User: The target is a YbjN domain-containing protein from Pasteurellaceae: MSSSYEEVFDEFTDRQLVSILEEADYENVRIVKRGLIAFTRDGMNYLISNGYDDGSIEIFMAFSDIDISFKEMNEWNCEKRFVTVYKNDDGKVCLKMSLESGMTEAYLLKSINRFITVQKIFSLSRLGGLASLLKMFK

The starting nanobody, numbered sequentially like the target, is: EVQLVESGGGLVQPGRSLTLSCAASGFLFRLSIMGWYRQAPGKQRELVAAIFGDTIVYADSVKGRFTISRDNAKNSIYLQMNSLRPEDTALYYCAALDLDNDKRYWGQGTQVTVSS

Modelled complex:
């Protein structure tokens, strides 16, 4: 009986990230600039930051219009795993997930899917999420 | 593999109450929007209520009379139907949307008949 071995990468090139995302059927995958890859899923825009110095990966998205207080963001960050909410320098509410180096392609894809699932959960927990709930369930 | 099993339907008089239950298995219940739909003869299927976490939506026609609730430990949702009217007569379906894979699942339905 042979065992399987998943290859662990200490880092990914930008081209590897594009290939991985395209093979997983993400849309509009492109290198925006060195170390920054964009993609879409279900009309939402996402970014991956590729950490050349340390092999880390960060996944981001920003909301164009969402109402949340700093107290509510702190409560989310205290209670929820995987995904952090914050306001960026432009005052936009953002979600971020950080991944340490040393992962398989399967783990990377699983983590990207988790980020998107948690983003959906975050969106549903806001007042605008009621409209999304109705739309998704019609 | 995936199962949604409704129970609690029946024949009741107007103004009475009934509780529907739906037991779920075979998917990530906590990561799913759960809900109740109904379909009366000759009508399109319509959303009655949906729940995810603390977020709940009701159809206008049932608001104030029906209450959806969720028990994650039992992988179940419930629909408490108070002040039932003849127009509530329908086949009631449990439904799930798994947010992790975007798959939608339906139960077989349970009949509620409200008549004198």
């Amino acid at each position: 009986m042979s065992s399987s071995y998943e290859e662990v990468f200490d880092e990914f090139t930008d081209r590897q990230l594009v290939s991985i995302l395209e093979e997983a059927d993400y849309e509009n995958v492109r290198i925006v600039k060195r170390g920054l890859i964009a993609f879409t899923r279900d009309g939402m825009n996402y970014l991956i930051s590729n950490g050349y110095d340390d092999g880390s990966i960060e996944i981001f998205m920003a909301f164009s219009d969402i109402d949340i207080s700093f107290k509510e963001m702190n409560e989310w960050n205290c209670e929820k795993r995987f995904v952090t909410v914050y306001k960026n320098d432009d005052g936009k509410v953002c979600l971020k997930m950080s991944l340490e180096s040393g992962m398989t392609e399967a783990y990377l894809l699983k983590s990207i899917n988790r980020f998107i699932t948690v983003q959906k959960i975050f969106s549903l927990s806001r007042l605008g999420g009621l409209a999304s709930l109705l739309k998704m369930f019609k | 593999e995936v199962q949604l099993v409704e129970s609690g339907g029946g024949l009741v008089q107007p103004g009475r109450s009934l509780t529907l239950s739906c037991a779920a298995s075979g998917f990530l219940f906590r990561l799913s929007i759960m809900g109740w739909y109904r379909q009366a003869p000759g009508k399109q299927r319509e959303l009655v209520a949906a729940i995810f976490g603390d977020t709940i939506v009701y159809a206008d026609s049932v608001k104030g009379r029906f209450t959806i609730s969720r028990d994650n430990a039992k992988n179940s949702i419930y629909l408490q139907m108070n002040s039932l009217r003849p127009e509530d007569t329908a086949l009631y379906y449990c439904a799930a949307l798994d947010l992790d894979n975007d798959k939608r699942y339906w139960g077989q339905g349970t009949q509620v008949t409200v008549s004198s």

Advisor: All structures and binding outcomes here come from computation rather than measurement.

User: Does changing the binder's Leu31 to Asn, Met34 to Leu and Arg104 to Ala strengthen or weaken the complex?

Advisor: It is predicted to weaken it. Leu31 and Met34 only graze the target, whereas Arg104 in CDR3 hydrogen-bonds to the backbone of target Met136 and Phe137. Alanine cannot do that, a plausible cost, though the mutant has no reliable pose to inspect.

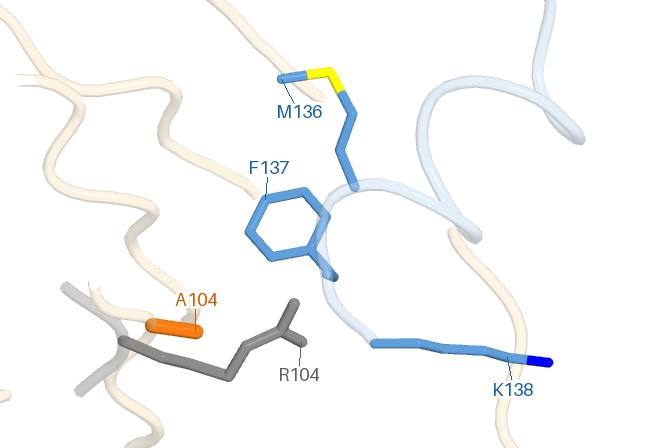
Arg104 to Ala, with the old side chain gray, the new one orange, and target Met136, Phe137 and Lys138 blue. In every panel, a dashed line is a polar contact in that particular model; the text goes by what most predictions agree on, which may be fewer bonds.

User: Do Gly35 to Ala, Phe52 to Trp and Asp102 to Ser improve affinity?

Advisor: No, predicted affinity drops. Phe52 in CDR2 rests against target Ile121 and Leu124, and Asp102 in CDR3 forms a salt bridge with target Lys120. Gly35 skims target Phe137. Crowding or the missing charge could be responsible, but the mutant's placement is uncertain.

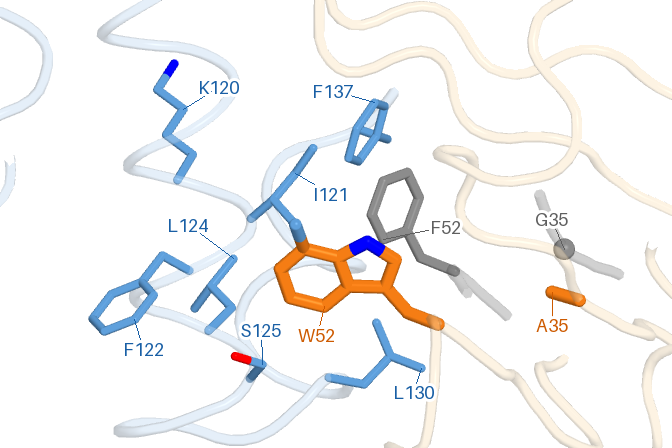
Phe52 to Trp and Gly35 to Ala, with target Ile121, Leu124 and Phe137.

User: I only have budget for mutants that improve binding. Does Ala50 to Tyr qualify?

Advisor: It doesn't; predicted binding goes down. Ala50 in CDR2 sits against target Leu133. No dependable pose emerges with tyrosine, which may be too large for that space.

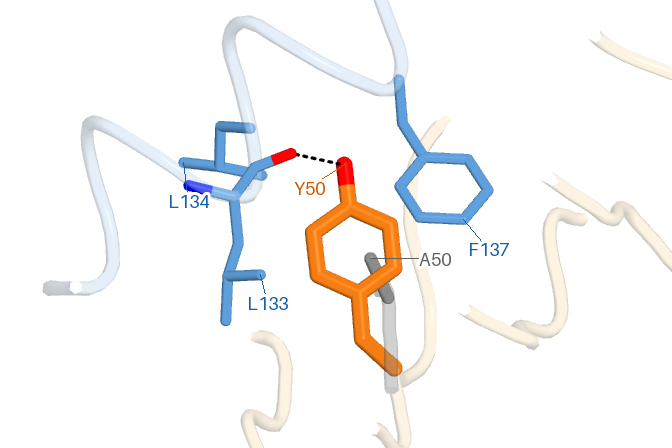
Ala50 to Tyr, with target Leu133, Leu134 and Phe137.

User: What consequence does Asp100 to Ser have for binding?

Advisor: Predicted binding becomes much stronger, making this the current lead. Asp100 in CDR3 hydrogen-bonds through its side chain to target Asn113 and Thr117; serine keeps only the backbone bond to Asn113. Those contacts don't explain the gain, though partly burying aspartate's charge may cost more than its bonds repay.

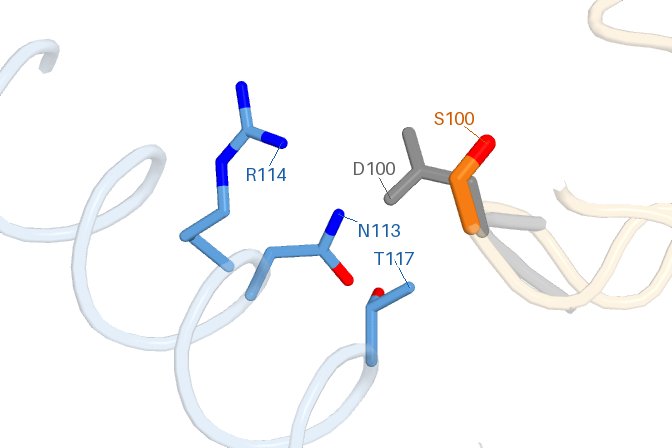
Asp100 to Ser, with target Asn113, Arg114 and Thr117.

User: Compared with the current lead, does the mutant with Ile33 to Met, Thr55 to Gln and Ala96 to Val bind better?

Advisor: No, predicted binding declines sharply. Ile33 in CDR1 nestles among target Leu124, Leu133, Met136 and Phe137, while Thr55 in CDR2 hydrogen-bonds to the backbone of that Leu124. Ala96 scarcely reaches the target. Larger side chains may disrupt this fit, but no trustworthy pose shows how.

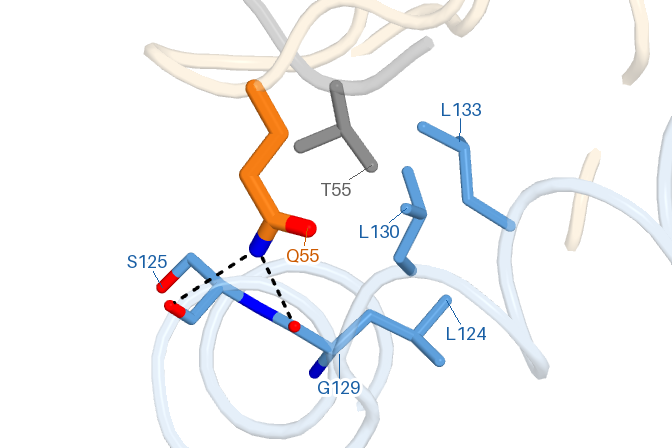
Thr55 to Gln, with target Leu124, Gly129, Leu130 and Leu133.

User: Is combining Leu31 to Tyr, Phe52 to Val and Thr55 to Val harmful or helpful?

Advisor: Helpful, by prediction, and all three join the current lead. Where Leu31 in CDR1 only brushes target Ile121, tyrosine lies against target Arg114, Thr117 and Val118. Val52 meets target Ile121 and Leu130, and Val55 gives up threonine's hydrogen bond and touches target Ser125. The binder shifts, bringing its Ile33 onto target Leu130 and Leu134. The surfaces may match better, though no single edit can be credited.

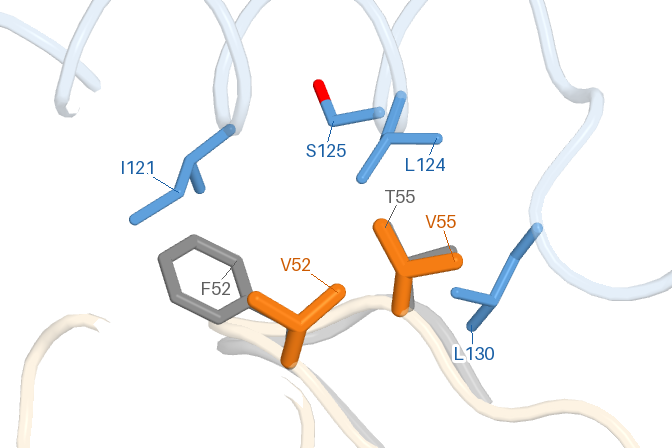
Thr55 to Val and Phe52 to Val, with the old binder laid onto the new pose beside target Ile121, Leu124, Ser125 and Leu130.

User: Do Arg30 to Gly, Asp54 to Asn and Asp102 to Glu strengthen or weaken the complex?

Advisor: They are predicted to weaken it greatly. The first two remove like-charge pairings with target Arg81 and Glu79, and Glu102 keeps the bridge to target Lys120, so charge doesn't explain it. Binder Leu99 loses its packing against that lysine, which may contribute, as might a CDR1 loosened by glycine.

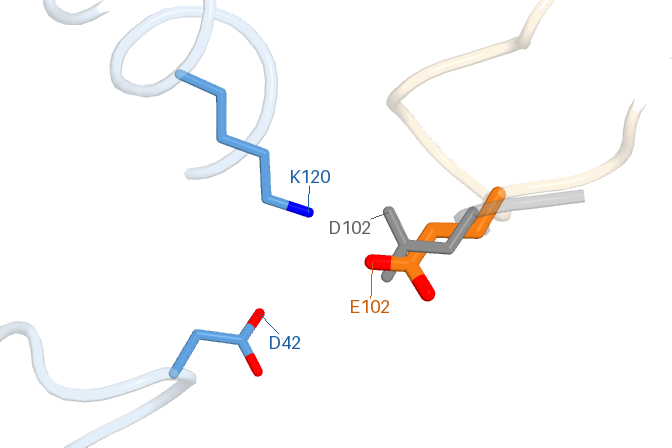
Asp102 to Glu, with target Asp42 and Lys120.

User: Do Val57 to Phe, Asp102 to Tyr and Arg104 to Tyr improve affinity?

Advisor: No, predicted affinity drops steeply. In the current lead, Val57 touches target Leu130, Asp102 pairs with target Lys120, and Arg104 bonds to target Phe137's backbone. Aromatic rings probably sacrifice those polar links and add awkward bulk, although the new pose is unresolved.

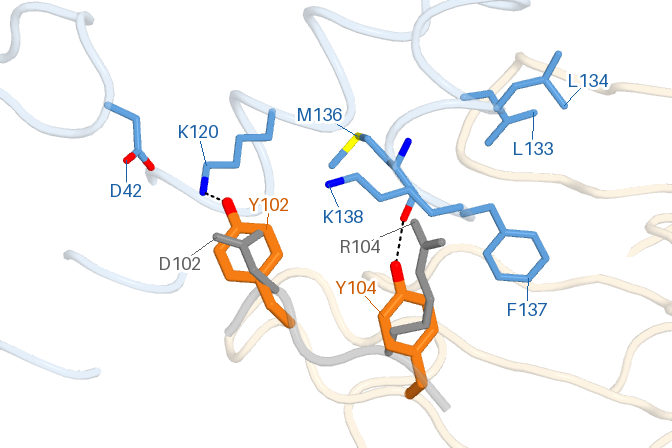
Arg104 to Tyr and Asp102 to Tyr, with target Asp42, Lys120 and Phe137.

User: Does the mutant with Leu28 to Glu and Gly53 to Asp qualify for my budget?

Advisor: It qualifies; predicted binding goes up, and both edits carry forward. Leu28 in CDR1 has no lasting contact, but glutamate forms a salt bridge with target Arg114. Gly53 in CDR2 only skims target Ile121, whereas aspartate presses against it and pairs with target Lys80. Both acids appear to complement the target's positive charges.

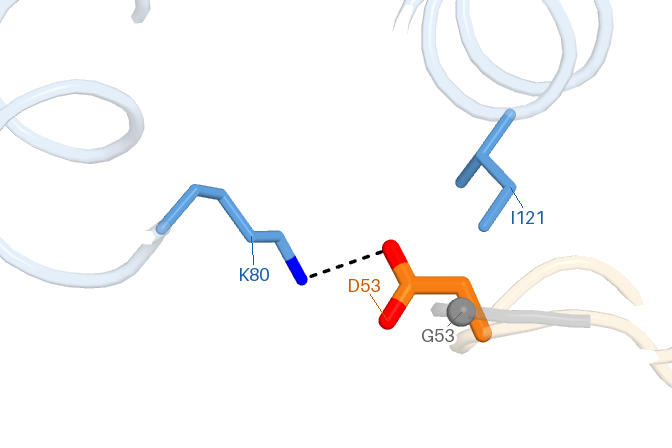
Gly53 to Asp, with target Lys80 and Ile121.

User: What consequence do Val52 to Phe, Val55 to Lys and Ser100 to Asp have?

Advisor: Predicted binding becomes much weaker. Lys55 still touches target Ser125, and Asp100 gains a bridge to target Arg114, but binder Glu28 loses its own. Phe52 exchanges target Leu130 for Ile121, and the pose shifts, drawing binder Ile33 off target Leu130 and Leu134. A new salt bridge need not be a net gain.

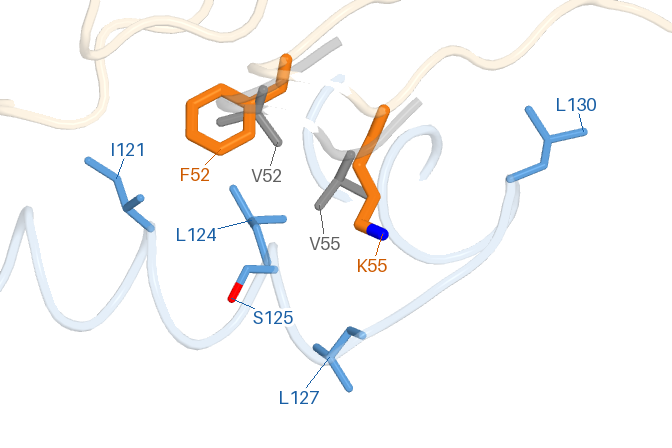
Val52 to Phe and Val55 to Lys, with target Ile121, Leu124, Ser125 and Leu130.

User: Against the current lead, do Glu28 to Asp and Val57 to Pro improve binding?

Advisor: No, computed binding declines heavily. Asp28 retains the bridge to target Arg114, while Pro57 stays on target Leu130 and trades Ala131 for Leu133. These modest changes leave the loss unexplained; proline may strain the CDR2 backbone.

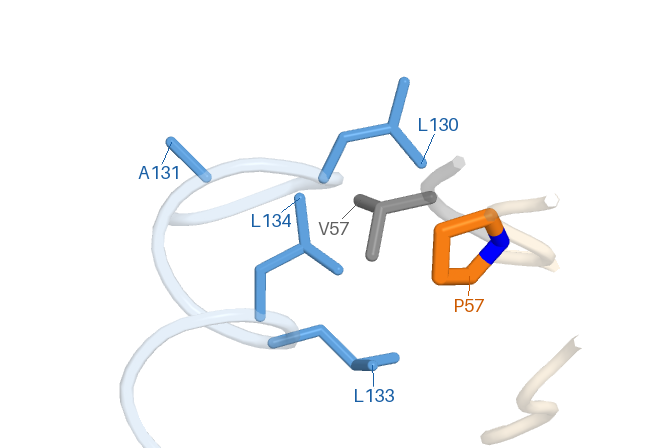
Val57 to Pro, with target Leu130, Ala131 and Leu133.

User: Are Tyr31 to Leu and Val52 to Phe harmful or helpful together?

Advisor: Very harmful, in the prediction. Leu31 loses tyrosine's contact with target Arg114 and Thr117, and Phe52 leaves target Leu130 for Ile121. Again the binder shifts, its Ile33 changes partners and its Glu28 bridge breaks. That recurrence suggests bulk at position 52 pushes it into a poorer orientation.

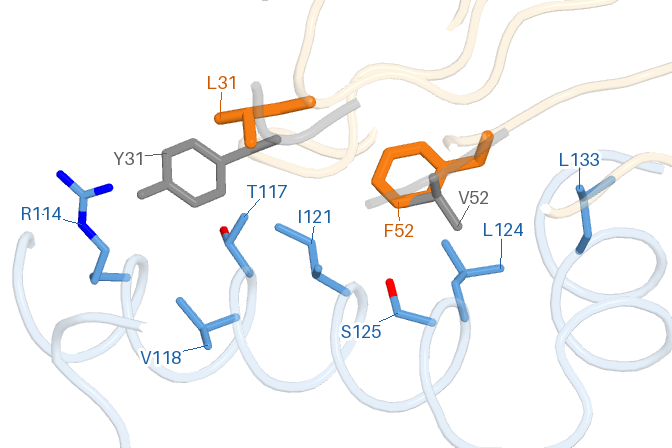
Val52 to Phe and Tyr31 to Leu, with target Arg114, Thr117, Ile121 and Leu124.

User: Do Val52 to Phe, Asp53 to Gly and Ser100 to Asp strengthen or weaken the complex?

Advisor: They are expected to weaken it severely. No pose is convincing, but glycine cannot keep Asp53's bridge to target Lys80. The other edits restore a ring where Val52 fits target Leu124 and Leu130, and an acid near target Asn113; either may add to the loss.

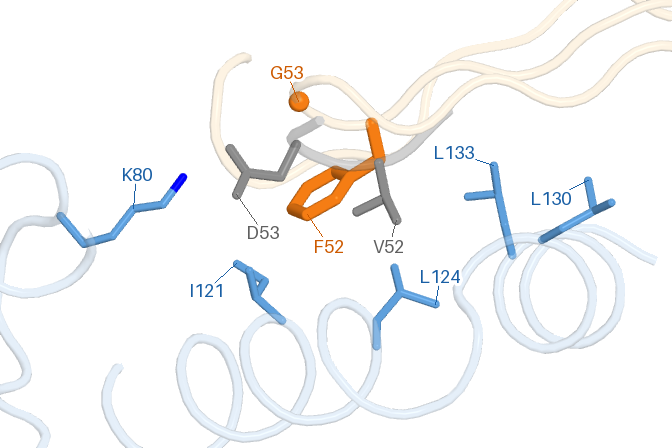
Val52 to Phe and Asp53 to Gly, with target Lys80, Ile121, Leu124 and Leu130.

User: Do Asp54 to Lys, Ser100 to Tyr and Lys103 to Arg improve affinity?

Advisor: Yes, predicted affinity improves, and this becomes the current lead. Asp54 has no stable partner, while lysine reaches target Glu79 in a salt bridge. Tyr100 preserves the backbone bond to target Asn113 and lays its ring along Asn113, Arg114 and Thr117. Either could supply the gain; position 103 makes no persistent contact before or after.

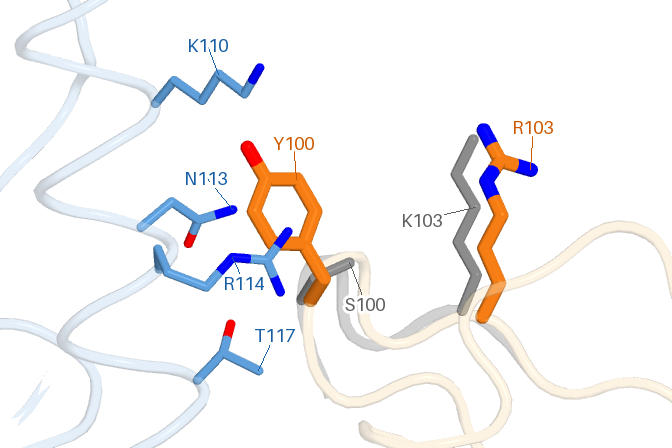
Ser100 to Tyr and Lys103 to Arg, with target Asn113, Arg114 and Thr117.

User: Does combining Lys54 to Thr, Leu97 to Lys and Tyr100 to Pro earn a place in my budget?

Advisor: It doesn't; predicted binding falls a long way. Thr54 loses the bridge to target Glu79, and Pro100 gives up packing against target Asn113 and Arg114. Leu97 in CDR3 covers target Leu133 and Phe137; lysine leaves the former and bonds to target Met136's backbone, perhaps placing charge too near a hydrophobic patch. The binder also shifts, pulling its Ile33 and Val52 off target Leu130.

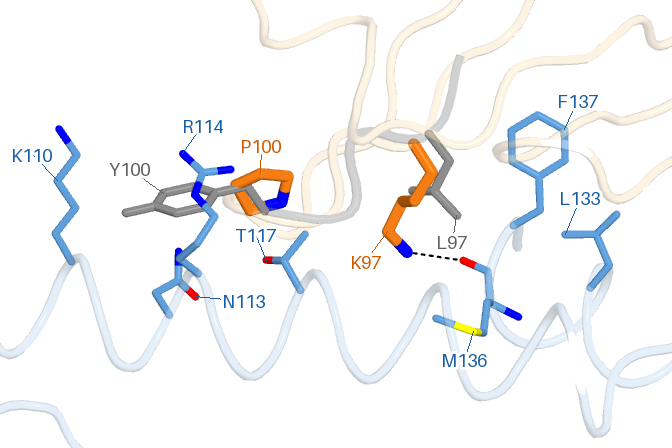
Tyr100 to Pro and Leu97 to Lys, with target Asn113, Thr117, Met136 and Phe137.

User: Which design is best overall?

Advisor: The current lead, predicted to bind far better than the start, with a confidently modelled interface. It carries Leu28 to Glu, Leu31 to Tyr, Phe52 to Val, Gly53 to Asp, Asp54 to Lys, Thr55 to Val, Asp100 to Tyr and Lys103 to Arg.

Its sequence is: EVQLVESGGGLVQPGRSLTLSCAASGFEFRYSIMGWYRQAPGKQRELVAAIVDKVIVYADSVKGRFTISRDNAKNSIYLQMNSLRPEDTALYYCAALDLYNDRRYWGQGTQVTVSS

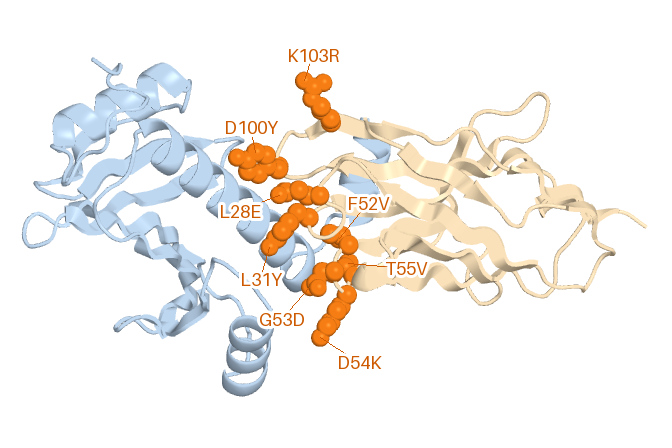
The whole final complex, with the target pale blue, the binder pale orange and side chains that differ from the start as orange spheres.

User: What does this target want from a binder?

Advisor: The predictions favor aliphatic side chains over the target's hydrophobic surface of Leu124, Leu130, Leu133, Leu134 and Phe137, supplied by binder Ile33, Leu47, Val52, Val57 and Leu97. They also favor tyrosines at binder positions 31 and 100, against the target helix around Thr117.

Around that core, complementary charges fare well: binder Glu28, Asp53, Lys54 and Asp102 pair with target Arg114, Lys80, Glu79 and Lys120, respectively. The backbones of binder residues 99 and 100 bond to target Lys120 and Asn113, and binder Arg104 holds target Phe137's backbone.

In the binder, single edits argue against tyrosine at 50 and aspartate at 100. With less certainty, because the edits come in groups, the predictions also disfavor large rings at 52, proline at 57 or 100, lysine at 97, and replacing Asp102 or Arg104.